# Shaping a minibinder against ADP-ribose pyrophosphatase

The target, an ADP-ribose pyrophosphatase from Bacillota: MDREQLSLCFLKKGNTFLLINRNFPPFMGQWNAVGGHKLSSETIEECAIREIYEETNISVQKVELIATFTWNYDDGLGFIFISDLDEKIQTSEFPKQTKEGILDFKSIEWIEHPKNTGIIDDIKLFLIDIYQKKIKNVHYHLTYDRNRLIKAEIKDGLCIK

The starting binder, 63 residues long: MPMTFERFLRMLAEIIEMYEEARNNPDYGDPEYQGGPFAYPYDPDYYMNKAERLAEFYRAQHR

Predicted structure:
Amino acid sequence: MDREQLSLCFLKKGNTFLLINRNFPPFMGQWNAVGGHKLSSETIEECAIREIYEETNISVQKVELIATFTWNYDDGLGFIFISDLDEKIQTSEFPKQTKEGILDFKSIEWIEHPKNTGIIDDIKLFLIDIYQKKIKNVHYHLTYDRNRLIKAEIKDGLCIK
Amino acid sequence: MPMTFERFLRMLAEIIEMYEEARNNPDYGDPEYQGGPFAYPYDPDYYMNKAERLAEFYRAQHR
Repeated sequence: MDREQLSLCFLKKGNTFLLINRNFPPFMGQWNAVGGHKLSSETIEECAIREIYEETNISVQKVELIATFTWNYDDGLGFIFISDLDEKIQTSEFPKQTKEGILDFKSIEWIEHPKNTGIIDDIKLFLIDIYQKKIKNVHYHLTYDRNRLIKAEIKDGLCIK
Repeated sequence: MPMTFERFLRMLAEIIEMYEEARNNPDYGDPEYQGGPFAYPYDPDYYMNKAERLAEFYRAQHR
């Protein structure tokens, strides 16, 4: 059986990122990355582009793989992508309500604020690392207790298989 | 790259299988089980929405 794969997609415009507050669990009411699980007949890059369209109605031409991650509950593999959004996309048109949830652009200042509990722990960690620390080509192993991230271990190199 | 109709059908069938698993699961919607925040939802409405969104993605590529 193929290892389950999922995409997380950071859609960047300047110092802001398009995030989603989904209408479904898990993490209803918190801000999360666009993304989702890969279906068997697509590549993980195709999955990322498809999930971006499905959740935002934005068509991107390409995505850049920045990091991978695993977690303690199962044998899944996550892929973290970034894509720079077209200049024509206007942040002033957000927030938007969609069937998936609420879309909004959040600034890196809002994301990194120490008291911010509105963003999911791993999304906050990833965005600070990628945007502020310029971390690339790393693998995270995430340890959760239920839905709470209690530990993140980082090593150099992507885990693709 | 436009999705072929054959690929669309395979992906749709996969989503339908997930829907059937979710609708028959008595622990539907319980986030405490199956890997926390990265687990597949047990919510059948999630999969029905996903099937509709896949169909719209396919149609958008072929209009």

The binder's first helix lies along target residues L39 to E42 and reaches E46. Its central loop places P37 and F38 among hydrophobic target residues, including F27, W71 and Y144. Its third helix meets a target helix bearing R50, E51, Y53 and E54.

Every structure and every change in binding here comes from computation, with nothing measured. Each design is made from, and compared with, the best so far, called the working design.

## Design 1: Y40L

Problem: Is the Y40L variant likely to gain or lose affinity?

Solution: Likely to gain it. The loop tyrosine touches target H37 and hydrogen-bonds to target E4, while leucine keeps only the H37 contact. A smaller nonpolar side chain may fit more comfortably, though the contacts alone do not explain the gain. This becomes the working design.

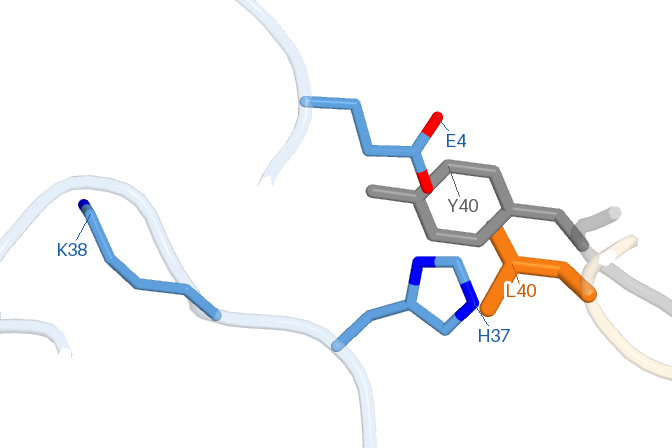
Y40L beside target E4, H37 and K38, with the old side chain gray, the new one orange and target residues blue. Only one of the repeated predictions is pictured each time, with dashes for its possible hydrogen bonds; the text goes by what most predictions agree on, which may be fewer bonds.

## Design 2: P37L/F38Y/R53M

Problem: Is binding better after P37L/F38Y/R53M, or not?

Solution: It is predicted to be far worse, with no reliable placement of the binder. In the working design, P37 rests against target aromatic rings, F38 sits among target L6, F69, W71, L142 and Y144, and R53 hydrogen-bonds to the backbone of target E54. Burying a hydroxyl or losing proline's rigidity could be costly, but no swap is isolated. All three are dropped.

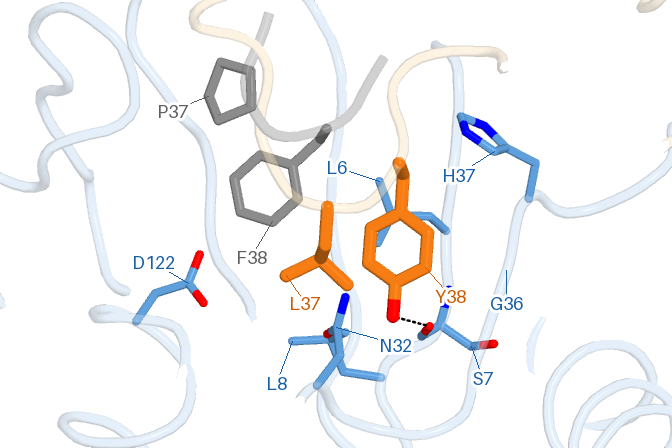
F38Y and P37L, with target residues including L6, H37 and D122.

## Design 3: G36M/P41Y/Y46F

Problem: Is binding lost with G36M/P41Y/Y46F?

Solution: Yes, predicted binding declines sharply. In the loop, M36 reaches target Y73 and R146, where glycine only grazed P26. However, binder positions 41 and 46 both let go of target F24, with Y41 shifting to target P25. Those losses may outweigh the new contacts. The working design stays.

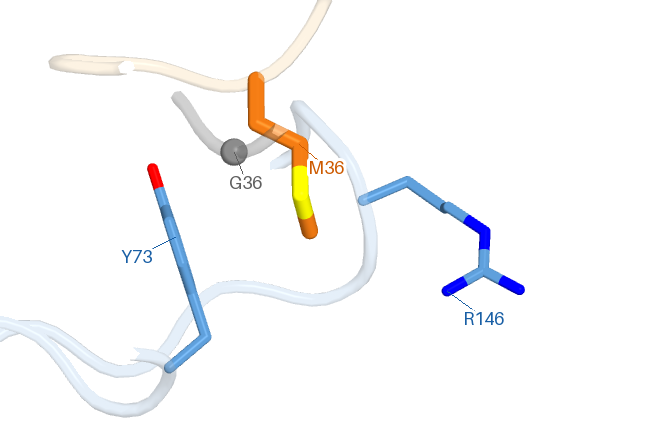
G36M with target Y73 and R146.

## Design 4: E14R/F57W/A60I

Problem: Will the target be bound less tightly after E14R/F57W/A60I?

Solution: No, about equally tightly, by prediction. In the first helix, R14 trades hydrogen bonds to target S40 for a salt bridge with target E4. In the third, W57 adds target I49 to the existing packing, and I60 still meets target Y53. The binder's loop sheds some contacts, so gains and losses may cancel. The swaps are not kept.

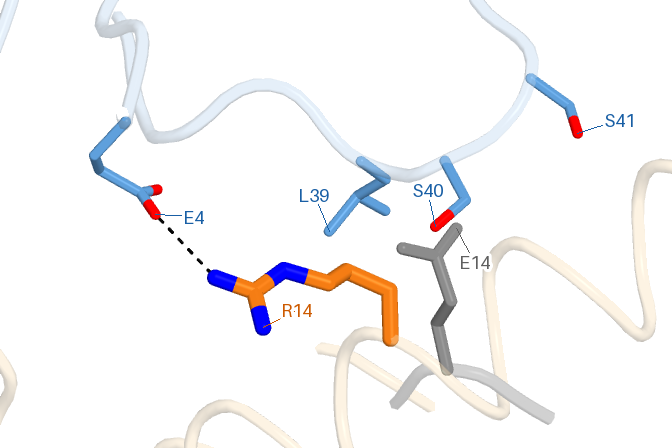
E14R with target E4, L39, S40 and S41.

## Design 5: R7N/M11H/K50Y

Problem: What does R7N/M11H/K50Y do to affinity?

Solution: It greatly lowers predicted affinity, leaving no trustworthy bound structure. Beforehand, R7 pairs with target E46, K50 pairs with target E51 and E54, and M11 lies against target L39 and R50. Removing positive charges from this acidic surface while making position 11 more polar plausibly hurts. The working design stands.

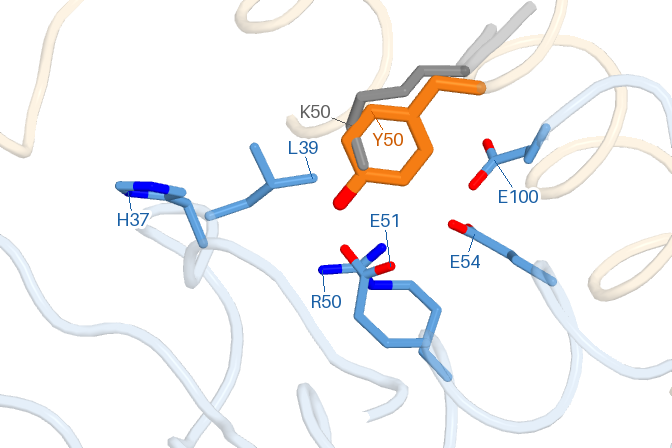
K50Y laid onto the earlier pose, with target residues including R50, E51 and E54.

## Design 6: N49R

Problem: Would you expect N49R to gain or lose affinity?

Solution: Likely neither; predicted affinity holds. The third-helix asparagine only brushes target F24 and K99. Arginine settles against F24, but binder D43 loses that same contact and binder E52 loses its salt bridge to target K99. It looks like an even trade and is not adopted here.

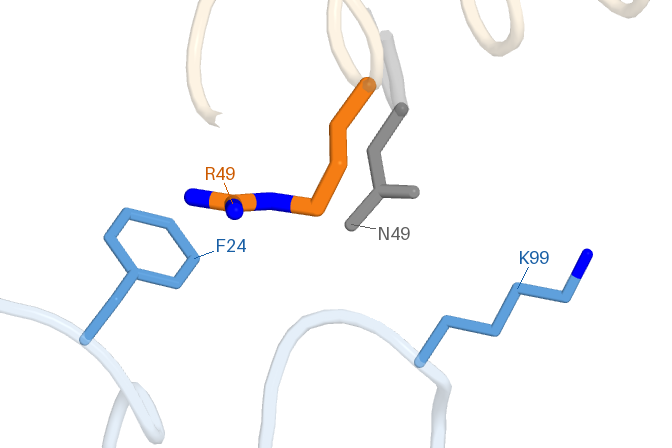
N49R with target F24 and K99.

## Design 7: M11Y/L40Y/F57D

Problem: Does M11Y/L40Y/F57D make binding better, or not?

Solution: No, modelled binding is far worse. Y11 adds hydrogen bonds to target R50 and E54, but D57 gives up the ring's packing against target R50 and Y53, and binder I15 and A60 lose contacts too. L40Y also undoes the earlier improvement. New hydrogen bonds apparently cannot cover these costs, and the swaps are discarded.

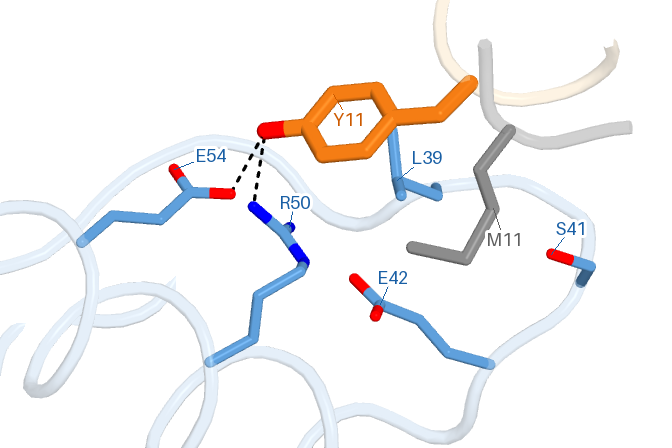
M11Y with target residues including L39, R50 and E54.

## Design 8: R7Y

Problem: Is binding lost with R7Y?

Solution: Yes, computed binding falls steeply. Near the start of the first helix, arginine pairs with target E46 and hydrogen-bonds to the backbone of target S41, which tyrosine merely grazes. Binder I15 also leaves target L39. The bulky ring probably suits this polar spot poorly and may shift the helix. The working design keeps R7.

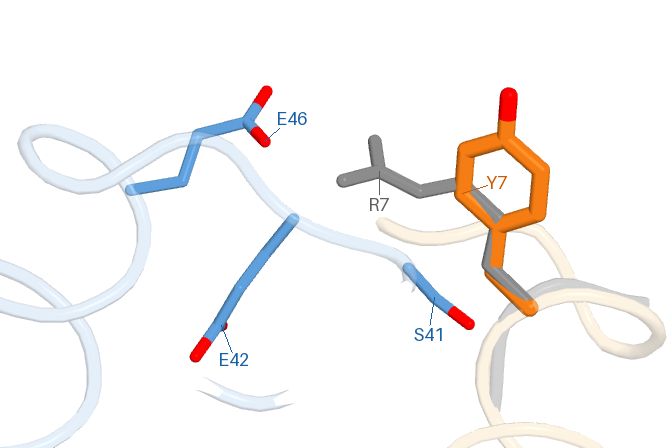
R7Y with target S41, E42 and E46.

## Design 9: R7K/E14D/G36N

Problem: Will the target be held less tightly after R7K/E14D/G36N?

Solution: No, more tightly, according to the prediction. K7 preserves the salt bridge with target E46. The shorter D14 hydrogen-bonds to both S40 and S41 of the target, where glutamate bonded only to S40. In the loop, N36 gains packing against target Y73 and a hydrogen bond to target D74. These short polar side chains plausibly help, though their shares cannot be separated. This becomes the working design.

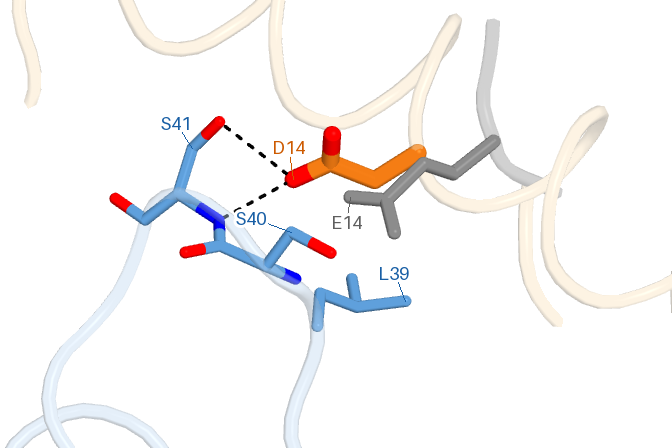
E14D with target L39, S40 and S41.

## Design 10: E21R/N49R/F57Y

Problem: What happens to affinity with E21R/N49R/F57Y?

Solution: Predicted affinity rises. In the first helix, E21 sits near the like-charged target E4, whereas arginine forms a salt bridge there and touches target M1. R49 meets target F24, and Y57 keeps the ring against target R50 and Y53. Since N49R alone was neutral, the charge reversal is an attractive but unproven explanation. All three swaps enter the working design.

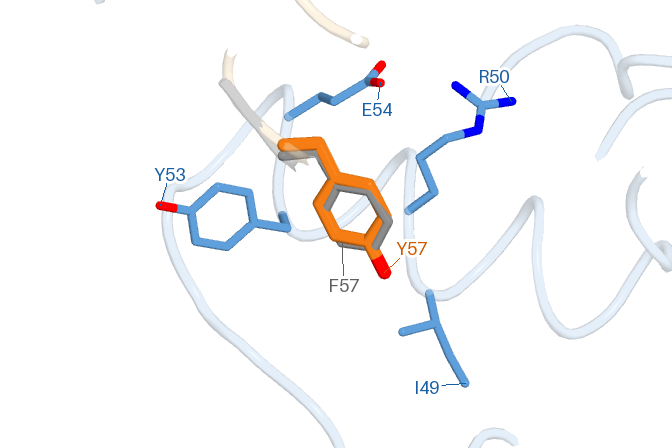
F57Y with target I49, R50, Y53 and E54.

## Design 11: M18Y/N36L/Y57L

Problem: Is M18Y/N36L/Y57L likely to gain or lose affinity?

Solution: Likely to lose a great deal. The binder adopts a different pose. M18 had rested against target H37 and L39, but Y18 lies by target W31 and D104. L36 cannot make asparagine's hydrogen bond to target D74, and L57 leaves target R50 and Y53. The new contacts probably reflect a disrupted fit. Nothing carries forward.

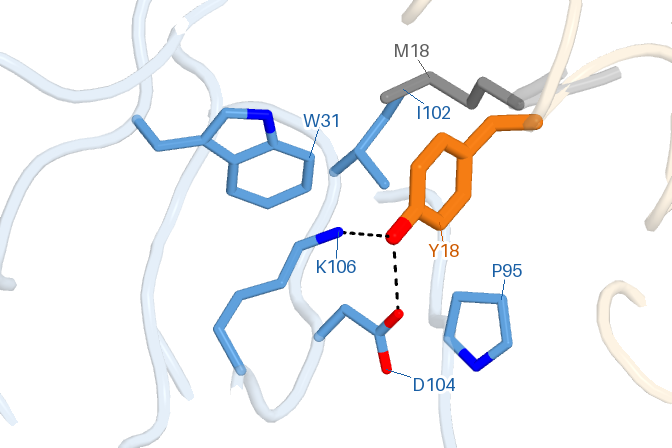
M18Y, with the old binder laid onto the new pose, near target W31, P95, I102, D104 and K106.

## Design 12: M18K/G35L/R53I

Problem: Is binding better after M18K/G35L/R53I, or not?

Solution: It is expected to be much worse. I53 forfeits arginine's salt bridges with target E51, E54, E55 and E100. L35 touches target Y73 and R146 but loses glycine's backbone hydrogen bond to target N147. K18 exchanges methionine's packing for a salt bridge with target E4, while binder R21 loses its own. Any of these could contribute, and none is kept.

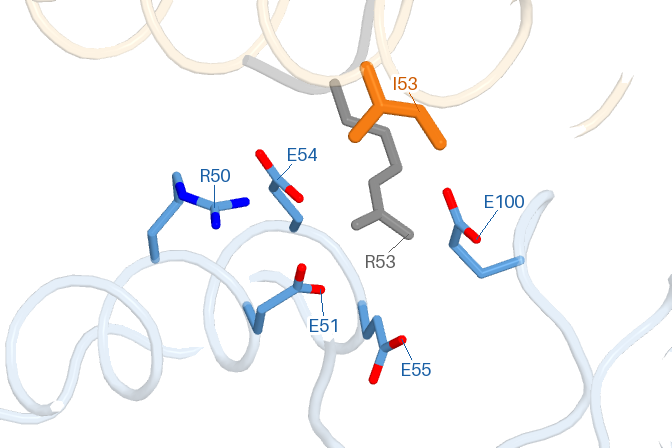
R53I with target R50, E51, E54, E55 and E100.

## Design 13: M11G/G35W/R49W

Problem: Is binding lost with M11G/G35W/R49W?

Solution: Yes, predicted binding drops heavily, and no dependable pose emerges. Glycine removes the M11 side chain from target L39 and E42 and may loosen the first helix. The tryptophans may crowd the positions that faced target N147 and F24. These remain guesses, and the working design is unchanged.

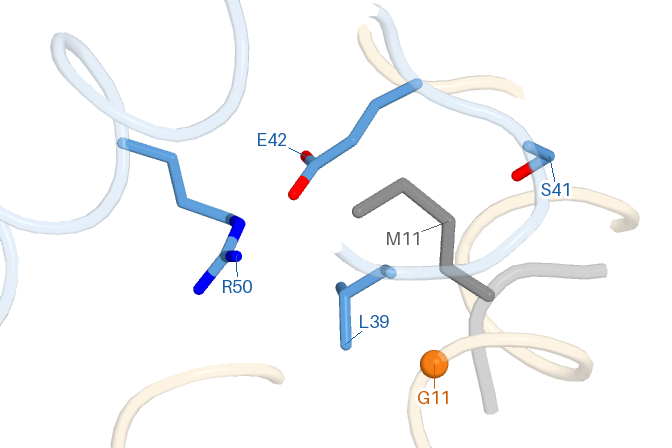
M11G with target L39, S41, E42 and R50.

## Design 14: K7H

Problem: Will the target be bound less tightly after K7H?

Solution: No, about as tightly in the model. Histidine loses the salt bridge to target E46 but hydrogen-bonds to the backbone of target S41. Recall that tyrosine made neither interaction and fared badly, so either one may be enough. The working design retains K7.

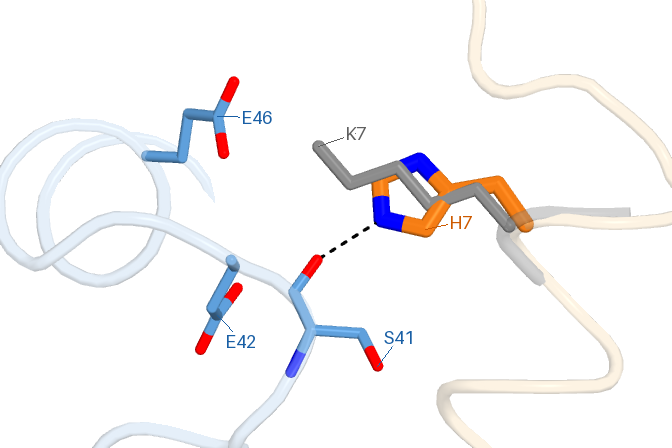
K7H with target S41, E42 and E46.

## Design 15: I15L/R21G/E32L

Problem: What does I15L/R21G/E32L do to affinity?

Solution: It lowers computed affinity severely, and the binder's placement becomes uncertain. Before the swaps, I15 contacts target L39, R21 engages target M1 and E4, and E32 hardly reaches target Y73. Glycine removes a salt bridge and can destabilize a helix, making it a suspect, though the leucines are not cleared. All are set aside.

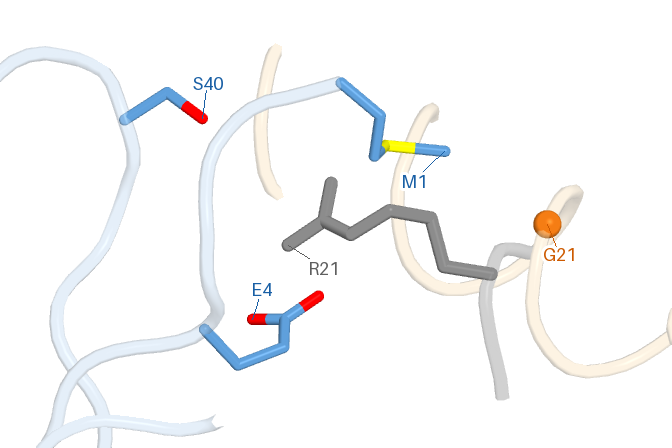
R21G laid onto the earlier pose, with target M1, E4 and S40.

## Design 16: P31Y

Problem: Would you expect P31Y to gain or lose affinity?

Solution: It is predicted to lose affinity. This second-helix proline has no lasting contact with the target. Tyrosine reaches target P25, but binder Y33 loses target Y73 and D74, and binder R21 loses target M1. Proline may therefore help by positioning its neighbors, and it stays.

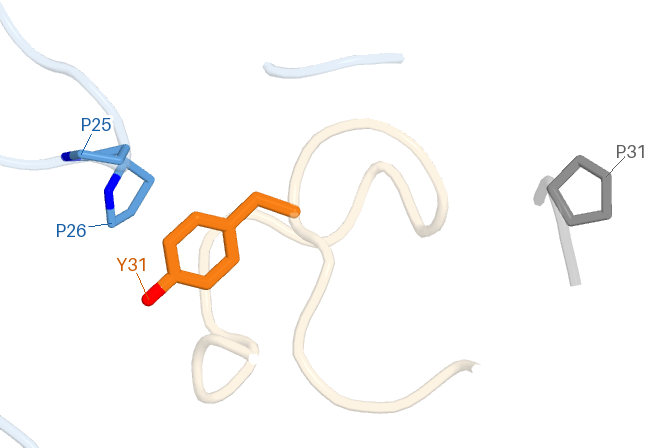
P31Y, with the old binder laid onto the new pose, near target P25 and P26.

## Design 17: R10Y/R21F/Y33T

Problem: Does R10Y/R21F/Y33T improve binding, or not?

Solution: No, predicted binding is worse. Y10 only skims target S41, where arginine packed. F21 loses target M1 and the salt bridge to E4, and T33 no longer reaches target Y73 or D74. Each swap gives up contact, so the cost may be shared. The working design stands.

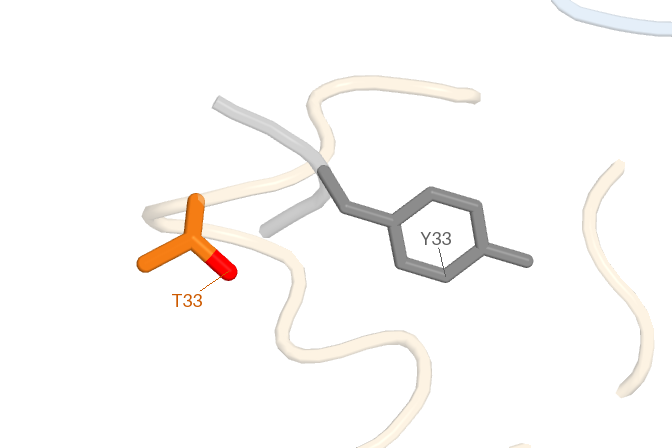
Y33T, with the old binder laid onto the new pose and no target residue near enough to draw.

## What the target wants

The best overall is design 10, which carries R7K/E14D/E21R/G36N/Y40L/N49R/F57Y. Its interface is confidently modelled, and it is predicted to bind far better than the starting binder.

Its sequence: MPMTFEKFLRMLADIIEMYERARNNPDYGDPEYQGNPFALPYDPDYYMRKAERLAEYYRAQHR

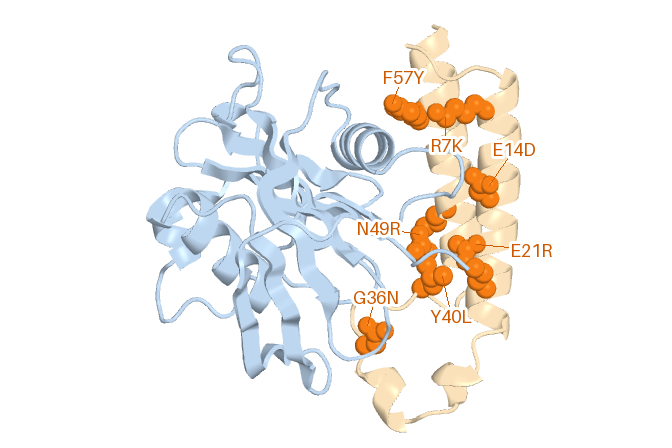
The final complex, with the target pale blue, the binder pale orange and side chains that differ from the start as orange spheres.

Along the binder's first helix, the predictions favor a polar side chain at position 7 that reaches target E46 or S41, aspartate at 14 for target S40 and S41, and arginine at 21 opposite target E4. Nonpolar M11, I15 and M18 surround target L39.

In the binder's middle, they favor P37 and F38 against the target's hydrophobic cluster, and leucine over tyrosine at 40. Y33 and N36 hydrogen-bond to target D74, and G35 to target N147, with P31 apparently supporting the arrangement. On the third helix, they favor K50 and R53 facing the target's glutamates, and an aromatic ring at 57 against target R50 and Y53.

Many of these preferences rest on grouped swaps. The clearest things to avoid are tyrosines at binder positions 7 and 31, each tested alone. More tentatively, the predictions disfavor glycine in the first helix, removing positive charge near the acidic patch, and bulky additions that gain one contact at the expense of established ones.